# A nanobody against a DUF3297 family protein

The target is a DUF3297 family protein from Comamonadaceae: MSESNATRPALPDHLSIDPRSPHHVAAVFEHDIGIRFNGKERSDVEEYCVSEGWIKVPAGKTVDRKGRPLLLKLKGQVEAFYR

The starting nanobody, numbered sequentially along its chain, is: QVQLQESGGGLVQAGGSLRLSCAASGNIFKFFNMGWYRQAPGKERELVASITRDGETNYADSVKGRFTISRDNAKNTVYLQMNSLKPEDTAVYYCAAVVGSRADPGGMDEEDVVYWGQGTQVTVSS

Co-folded model of the target and the binder:
């Protein structure tokens, strides 16, 4: 039985789900991550920054001229946590 | 770190059916647009079907009406139901993922794929 190093990496101040982003930290995504925005948990956060106080989320059904969903940057209090 | 693992391939007679599955590791599957590509020997890999994280689907003309892509986010799995199989459907089928909502409604650009499965062989005999 390998006891993997059970310590989870500290959640970064700035994190993106996009593996091409310089803010992508693959190790954290091996764990279940929650994001609260202004005290309410959201499940659609694609990128956050705690110190700058924002999240990026899909704009619902709003799309650009090529039909791709737009991302909204929402300013507010951000808390990231492991479940 | 995310790994995609296909299953469900095999040998089937023309007119038959197969269901492919692709399971994703990790905890960000809900953010992926998923697709199935196939590559026959000596041919270029082609997109067969795609499904966005919101469940919108797109299909190659050659498979419309015969193939159905679906996903189960609770199981981190995408499926390809293949009906009315023809010998020309013979290929290695690959599961592919694009992160976020970047896939266009008309398809899934191969250059945007960030994770590939190892492939599963589908062989349709006449």
């Amino acid at each position: 039985m390998s006891e993997s190093n059970a310590t989870r990496p500290a959640l970064p101040d700035h994190l993106s789900i996009d593996p091409r982003s310089p803010h992508h930290v693959a190790a954290v995504f091996e764990h279940d991550i929650g994001i609260r925005f202004n005290g309410k948990e959201r499940s659609d956060v694609e990128e956050y920054c705690v110190s700058e106080g924002w999240i990026k989320v899909p704009a619902g059904k709003t799309v650009d001229r090529k039909g791709r969903p737009l991302l909204l940057k929402l300013k507010g209090q951000v808390e990231a946590f492991y479940r | 770190q995310v790994q995609l693992q296909e299953s469900g391939g095999g040998l089937v007679q023309a007119g038959g059916s197969l269901r492919l599955s692709c399971a994703a590791s990790g905890n960000i599957f809900k953010f992926f647009n998923m697709g199935w590509y196939r590559q026959a020997p000596g041919k270029e890999r082609e997109l067969v079907a795609s499904i966005t994280r919101d469940g919108e689907t797109n299909y190659a003309d050659s498979v419309k009406g015969r193939f159905t892509i679906s996903r189960d986010n609770a199981k981190n799995t995408v499926y390809l139901q293949m009906n009315s199989l023809k010998p020309e459907d013979t290929a290695v089928y690959y599961c592919a993922a694009v992160v976020g909502s970047r896939a266009d409604p008309g398809g899934m650009d191969e250059e945007d794929v960030v994770y590939w499965g190892q492939g599963t062989q589908v062989t349709v005999s006449s």

All structures and effects described here are computed predictions, not laboratory measurements.

## The loops facing Ile17–Arg20 and Phe29

What does V99P do to the starting design, our first incumbent? The binder's Val99, in CDR3, rests against target Ile17, Asp18 and Pro19. Predicted binding is reduced, and the variant cannot be placed reliably on the target. Proline is also nonpolar, but it restricts the backbone and removes an amide hydrogen, so it may distort the loop.

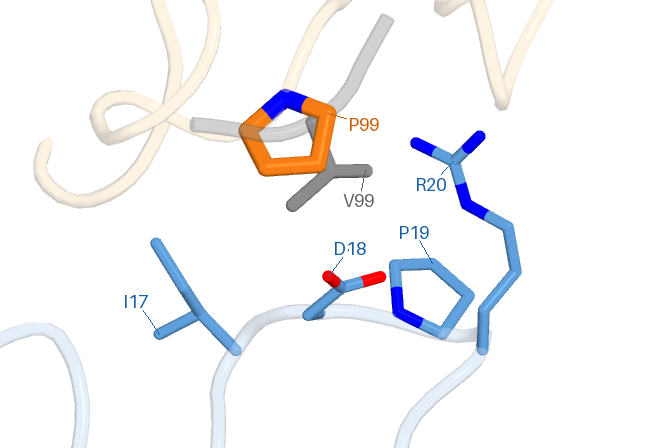
V99P beside target Ile17, Asp18, Pro19 and Arg20, with the old side chain gray, the new one orange and target residues blue. Dashes in these pictures mark polar contacts in a single prediction; the description keeps to bonds found in a majority of the models.

How does S101T+V114L fare? In CDR3, Ser101 lies against target Pro69, and Val114 against target Pro19 and Arg20. The pair reduces predicted binding and leaves no dependable pose. Each substitution adds just one carbon, so one of these sites may have little room to spare.

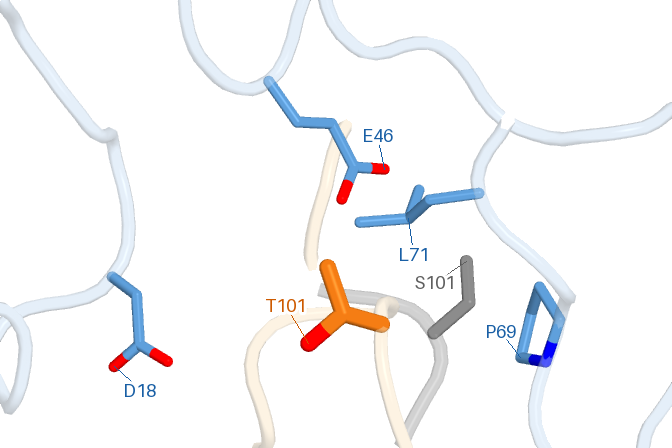
S101T with target Asp18, Glu46, Pro69 and Leu71.

What about I28S+Y115E? Ile28 in CDR1 contacts the target's helical Phe29, while Tyr115 in CDR3 contacts target Pro19. Predicted binding is reduced, with the binder's position uncertain. Both substitutions put a polar group where a hydrophobic surface meets a ring, which plausibly costs packing at either site.

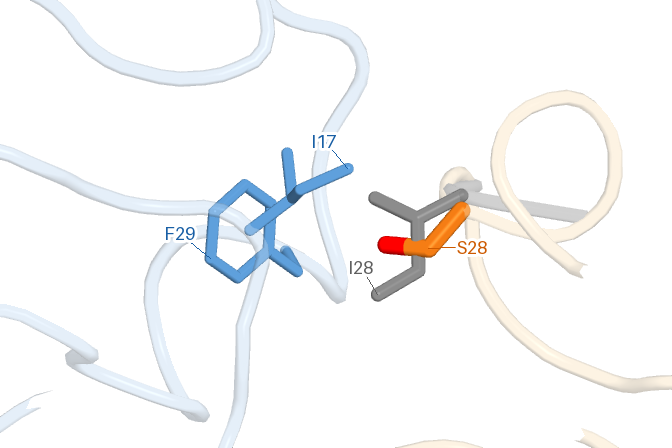
I28S with target Ile17 and Phe29.

What follows from N27G+S101A? Asn27 in CDR1 forms a backbone-to-backbone hydrogen bond with target Phe29 and touches His31 and Asp32, while the binder's Ser101 meets target Pro69. The result is reduced predicted binding and no clear docking arrangement. Glycine may loosen CDR1, and alanine lacks serine's hydroxyl, but their effects cannot be separated.

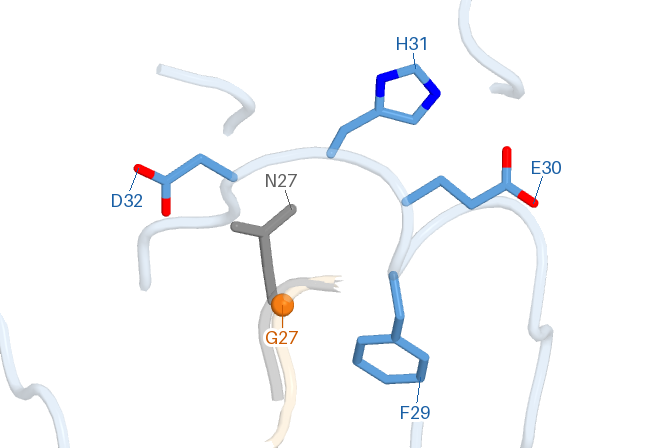
N27G with target Phe29, Glu30, His31 and Asp32.

## The surface around Ile17 and Ser43–Glu46

How does the interface respond to F31K+V99K? Phe31 in CDR1 covers target Ile17, Asp44, Val45 and Glu46, and the binder's Val99 meets Ile17 through Pro19. Predicted binding is reduced, and no trustworthy pose emerges. Despite the nearby acids, two lysines may be a poor exchange for the nonpolar contacts around target Ile17.

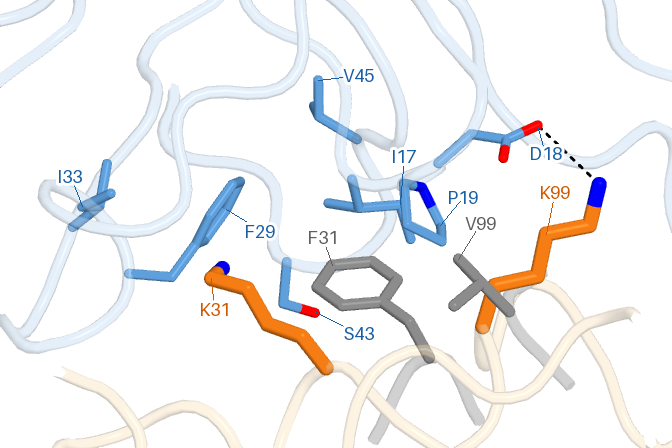
F31K+V99K with target Ile17, Asp18, Pro19, Ser43 and Val45.

What happens with F31D+D104Y? The binder's Phe31 covers that same patch, whereas Asp104 in CDR3 has no consistent partner. Predicted binding is essentially unchanged, so the incumbent stays. Asp31 only grazes target Ile17 and Ser43, but Tyr104 settles against target Gly67 and Arg68. The binder's Ser101 trades its Pro69 contact for a hydrogen bond to target Glu46, which loses its salt bridge to binder Arg53. Gains and losses may cancel.

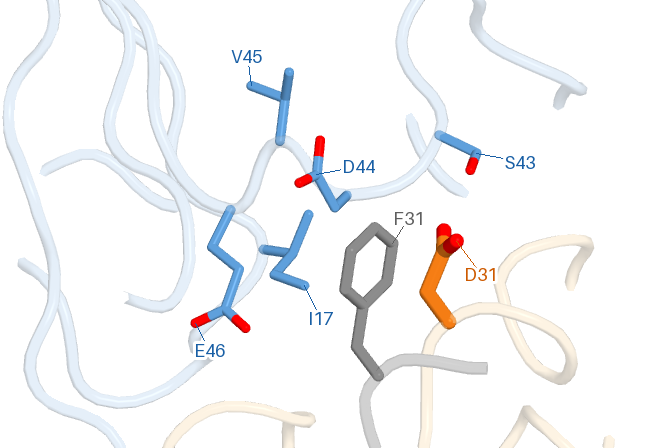
F31D with target Ile17, Ser43, Asp44, Val45 and Glu46.

Where does V99P+P105V lead? In CDR3, Val99 contacts target Ile17 through Pro19, and Pro105 touches target Gly67. Here predicted binding is reduced, without a settled pose. V99P has this effect alone, so the variant says little about valine at position 105.

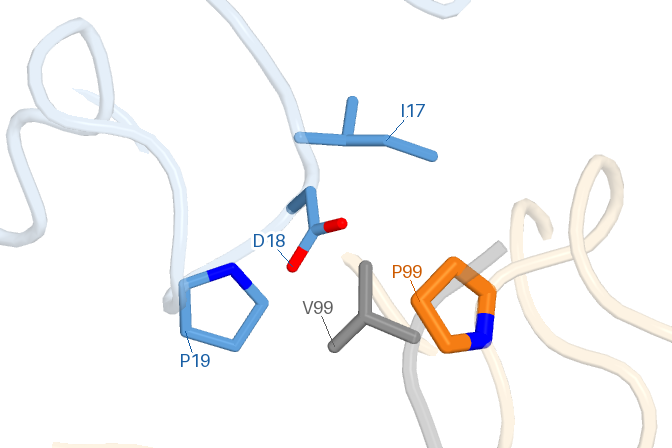
V99P with target Ile17, Asp18 and Pro19.

What is the effect of G26K+K30Y? These CDR1 residues are peripheral, with Gly26 brushing target Phe29 and Lys30 brushing target Ser43. The variant shows reduced predicted binding and cannot be positioned with confidence. Such light contacts do not explain the loss, though glycine may permit a backbone shape that CDR1 needs.

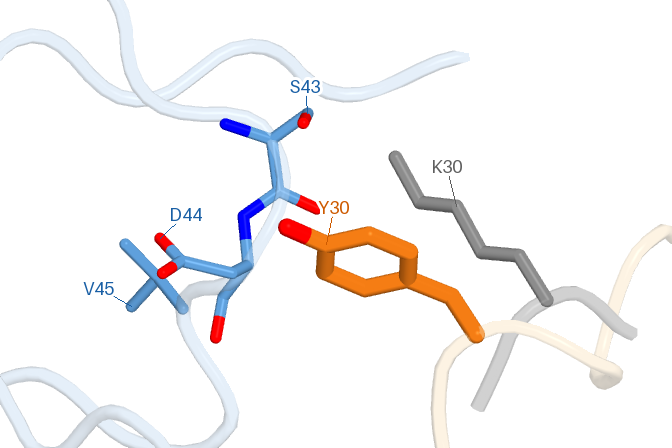
K30Y with target Ser43, Asp44 and Val45.

How does V99N+S101I compare with the incumbent? The binder's Val99 sits on target Ile17 through Pro19, and its Ser101 on target Pro69. Predicted binding is reduced, and the pose is unresolved. Asparagine brings a polar amide to a largely nonpolar contact, while isoleucine adds bulk and removes a hydroxyl. Either could be responsible.

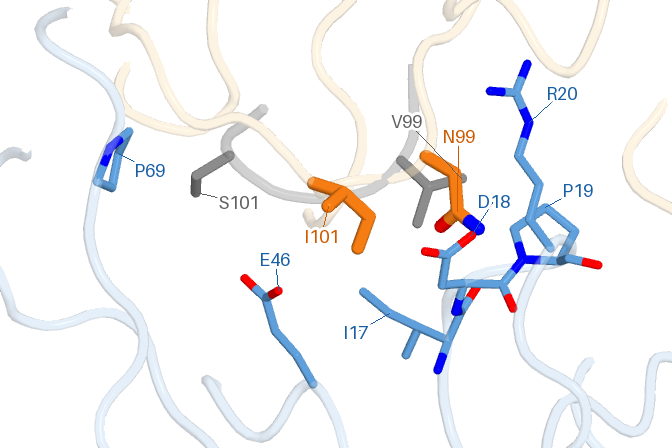
V99N+S101I with target Ile17, Asp18, Pro19, Arg20, Glu46 and Pro69.

And G26R+S101D? The binder's Gly26 skims target Phe29, and its Ser101 adjoins target Pro69. This combination reduces predicted binding, leaving no reliable complex to inspect. Aspartate would put a negative charge near target Glu46, although the loss of the CDR1 glycine could also matter.

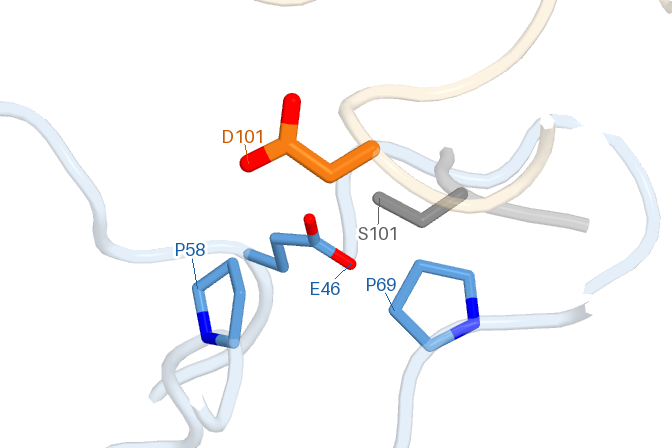
S101D with target Glu46, Pro58 and Pro69.

## CDR3 beside Gly67–Pro69

What does D104P do alone? Asp104 in CDR3 makes no lasting contact with the target. Predicted binding is improved, and this variant becomes the incumbent. Pro104 only lightly meets target Lys66, Gly67 and Arg68, so it may act by shaping the loop.

Contacts also shift elsewhere. The binder's Lys30 gains a salt bridge to target Asp32 and a hydrogen bond to the Ile33 backbone, while approaching the like-charged Arg83. Binder Phe31 leaves target Asp44 and Val45, and binder Ser101 leaves target Pro69.

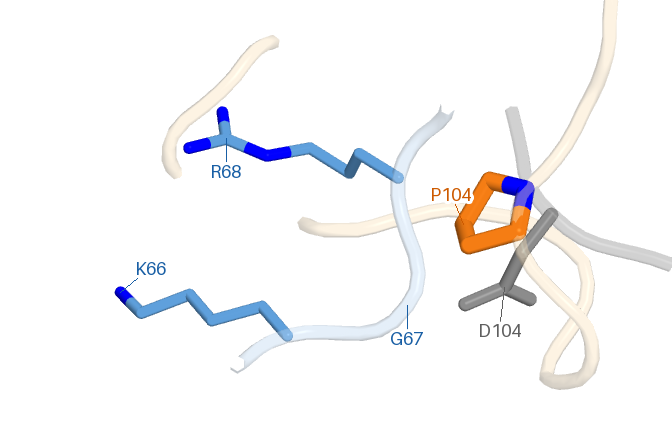
D104P with target Lys66, Gly67 and Arg68.

What comes of adding R102K+P105V? In the incumbent's CDR3, Arg102 has no stable partner and Pro105 touches target Gly67. The pair improves predicted binding and is carried forward. Lys102 contacts target Asp18 and forms a backbone hydrogen bond with Arg68. Val105 packs against target Val63 and Pro69 and bonds backbone to backbone with Gly67. Unlike proline, valine has an amide hydrogen to donate, which may help, although neither substitution is tested alone.

In CDR1, Lys30 gives up its recent contacts for a hydrogen bond to the target's Ser43 backbone. Asn27 gains one to the target's Phe29 backbone, and Phe31 regains target Asp44.

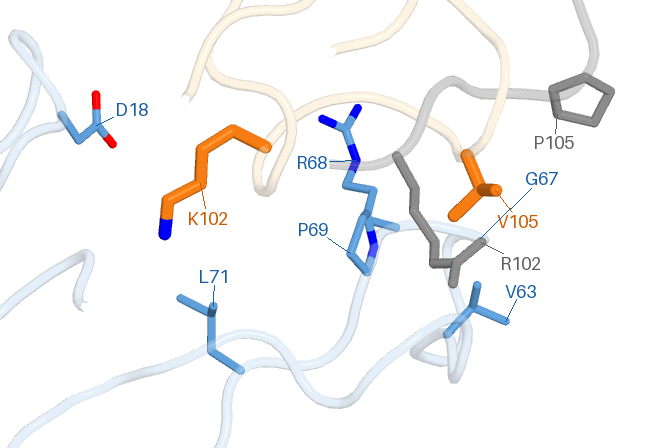
R102K+P105V with target Asp18, Val63, Gly67, Arg68, Pro69 and Leu71.

How does A103Q fare? Ala103 in CDR3 lies at the fringe of target Gly67, Arg68 and Pro69. Predicted binding is reduced. Gln103 touches these just as lightly, and although binder Lys102 gains a salt bridge to target Asp18, Val105 loses its packing on target Val63 and Pro69. Binder Asn27 also loses a hydrogen bond to target Phe29. The longer side chain may unsettle the loop's fit.

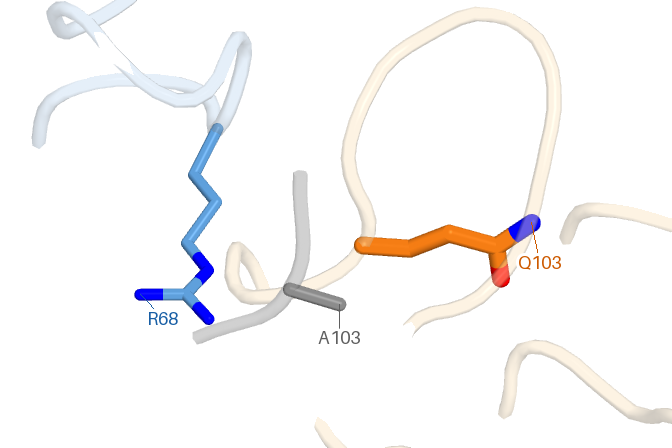
A103Q beside target Arg68.

What about A103E, at the same lightly engaged alanine? Predicted binding is greatly reduced. Glu103 stays at the fringe and forms no salt bridge with target Arg68. The binder loses the Val105 contact with target Val63, the Ile28 contact with target Ile17 and an Asn27 hydrogen bond to target Phe29. Both variants suggest that a small residue suits position 103, but the contacts do not explain why glutamate costs more.

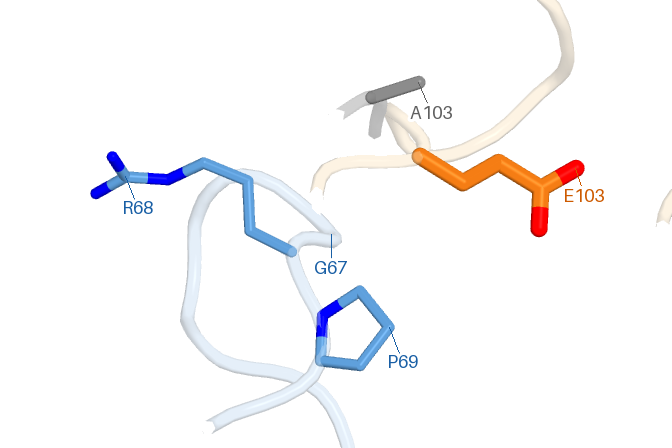
A103E with target Gly67, Arg68 and Pro69.

## The flanking loops and the Glu46 region

What does N27F+D54Y bring? Asn27 in CDR1 hydrogen bonds to the target backbone at Phe29, Glu30 and His31, while Asp54 in CDR2 has no regular partner. Predicted binding is improved, making this the incumbent. Phe27 merely grazes target Phe29, Tyr54 lies against target Lys61, and binder Phe32 replaces Ile28 on target Ile17. The new packing may outweigh the lost hydrogen bonds, but neither substitution can take sole credit.

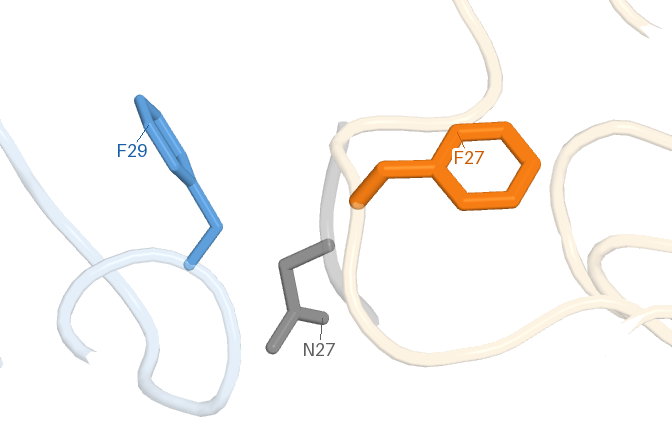
N27F beside target Phe29.

How does S101L+E111T turn out? In CDR3, Ser101 now hydrogen bonds to target Glu46 and touches Leu71, while Glu111 makes a backbone hydrogen bond with target Arg20. Predicted binding is sharply reduced, with no credible pose. Leucine cannot supply serine's side-chain hydrogen bond and may crowd the site, though Thr111 could contribute too.

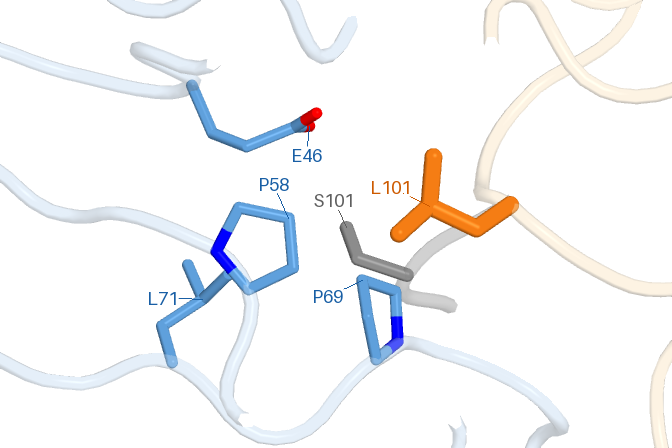
S101L with target Glu46, Pro58, Pro69 and Leu71.

What happens with F31L+M34L? In CDR1, Phe31 spans target Ile17, Asp44, Val45 and Glu46, and Met34 has no persistent target contact. This variant improves predicted binding and takes over as incumbent. Leu31 keeps only target Ile17 and Asp44, and Leu34 remains uninvolved. Binder Ser101 gains a backbone hydrogen bond with target Glu46, while Lys30 loses its bond to target Ser43 and Lys102 its packing on target Asp18. The smaller Leu31 may let CDR3 settle against Glu46, or Leu34 may act from within the nanobody.

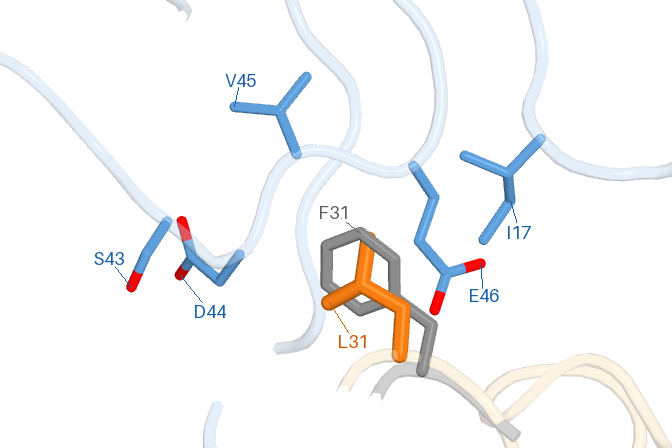
F31L with target Ile17, Ser43, Asp44, Val45 and Glu46.

What is the effect of G100W+D109Y? In CDR3, Gly100 sits just within reach of target Glu46 and Pro69, and Asp109 brushes target Arg68. Predicted binding is greatly reduced, and the binder has no well-defined placement. Tryptophan may not fit where glycine does, and tyrosine removes a negative charge near the arginine. Either could account for the loss.

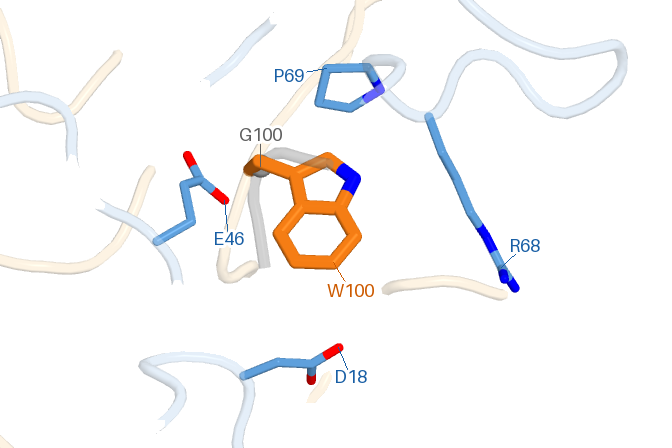
G100W with target Asp18, Glu46, Arg68 and Pro69.

## What the target wants from a binder

The best design overall carries N27F+F31L+M34L+D54Y+R102K+D104P+P105V. Its predicted binding is greatly improved over the start, and its interface is modelled with confidence.

Its sequence is: QVQLQESGGGLVQAGGSLRLSCAASGFIFKLFNLGWYRQAPGKERELVASITRYGETNYADSVKGRFTISRDNAKNTVYLQMNSLKPEDTAVYYCAAVVGSKAPVGGMDEEDVVYWGQGTQVTVSS

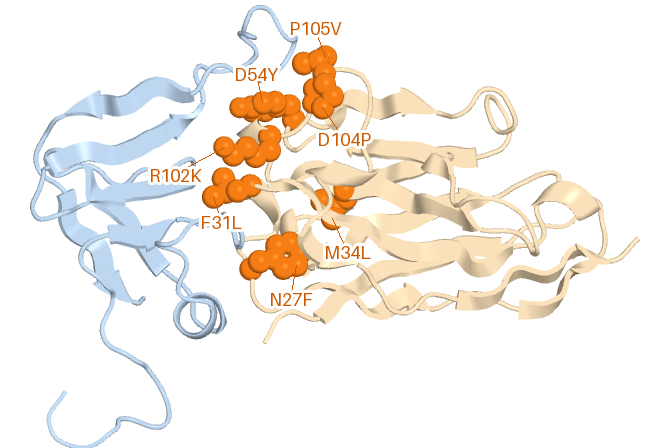
The final complex, with the target pale blue, the binder pale orange and side chains that differ from the start as orange spheres.

The predictions favor nonpolar cover for the target's Ile17–Pro19 stretch. Binder Leu31, Phe32 and Val99 meet Ile17, while Val114 and Tyr115 meet Pro19. Nearby, binder Ile28 packs against target Phe29.

At target Glu46, they favor a small hydrogen-bonding residue, binder Ser101, together with a positive partner, Arg53. Every variant replacing that serine has reduced predicted binding, though each carries a second substitution. CDR2 adds an aromatic Tyr54, which ends up against target Gly60, and an acidic Glu56 paired with target Lys61.

Much of the rest appears to depend on CDR3's shape. Binder Lys102 and Val105 make backbone hydrogen bonds with target Arg68 and Gly67, and binder Glu111 and Val113 do so with target Arg20. Binder Asp112 supplies a negative charge for target Arg68. The predictions favor a small residue at 103, proline at 104 and, alongside Lys102, valine at 105.

The clearest substitutions to avoid are proline at binder position 99 and glutamine or glutamate at 103, each of which reduces predicted binding alone. Paired variants suggest, less firmly, avoiding polar residues at 99 and keeping the glycines at 26 and 100.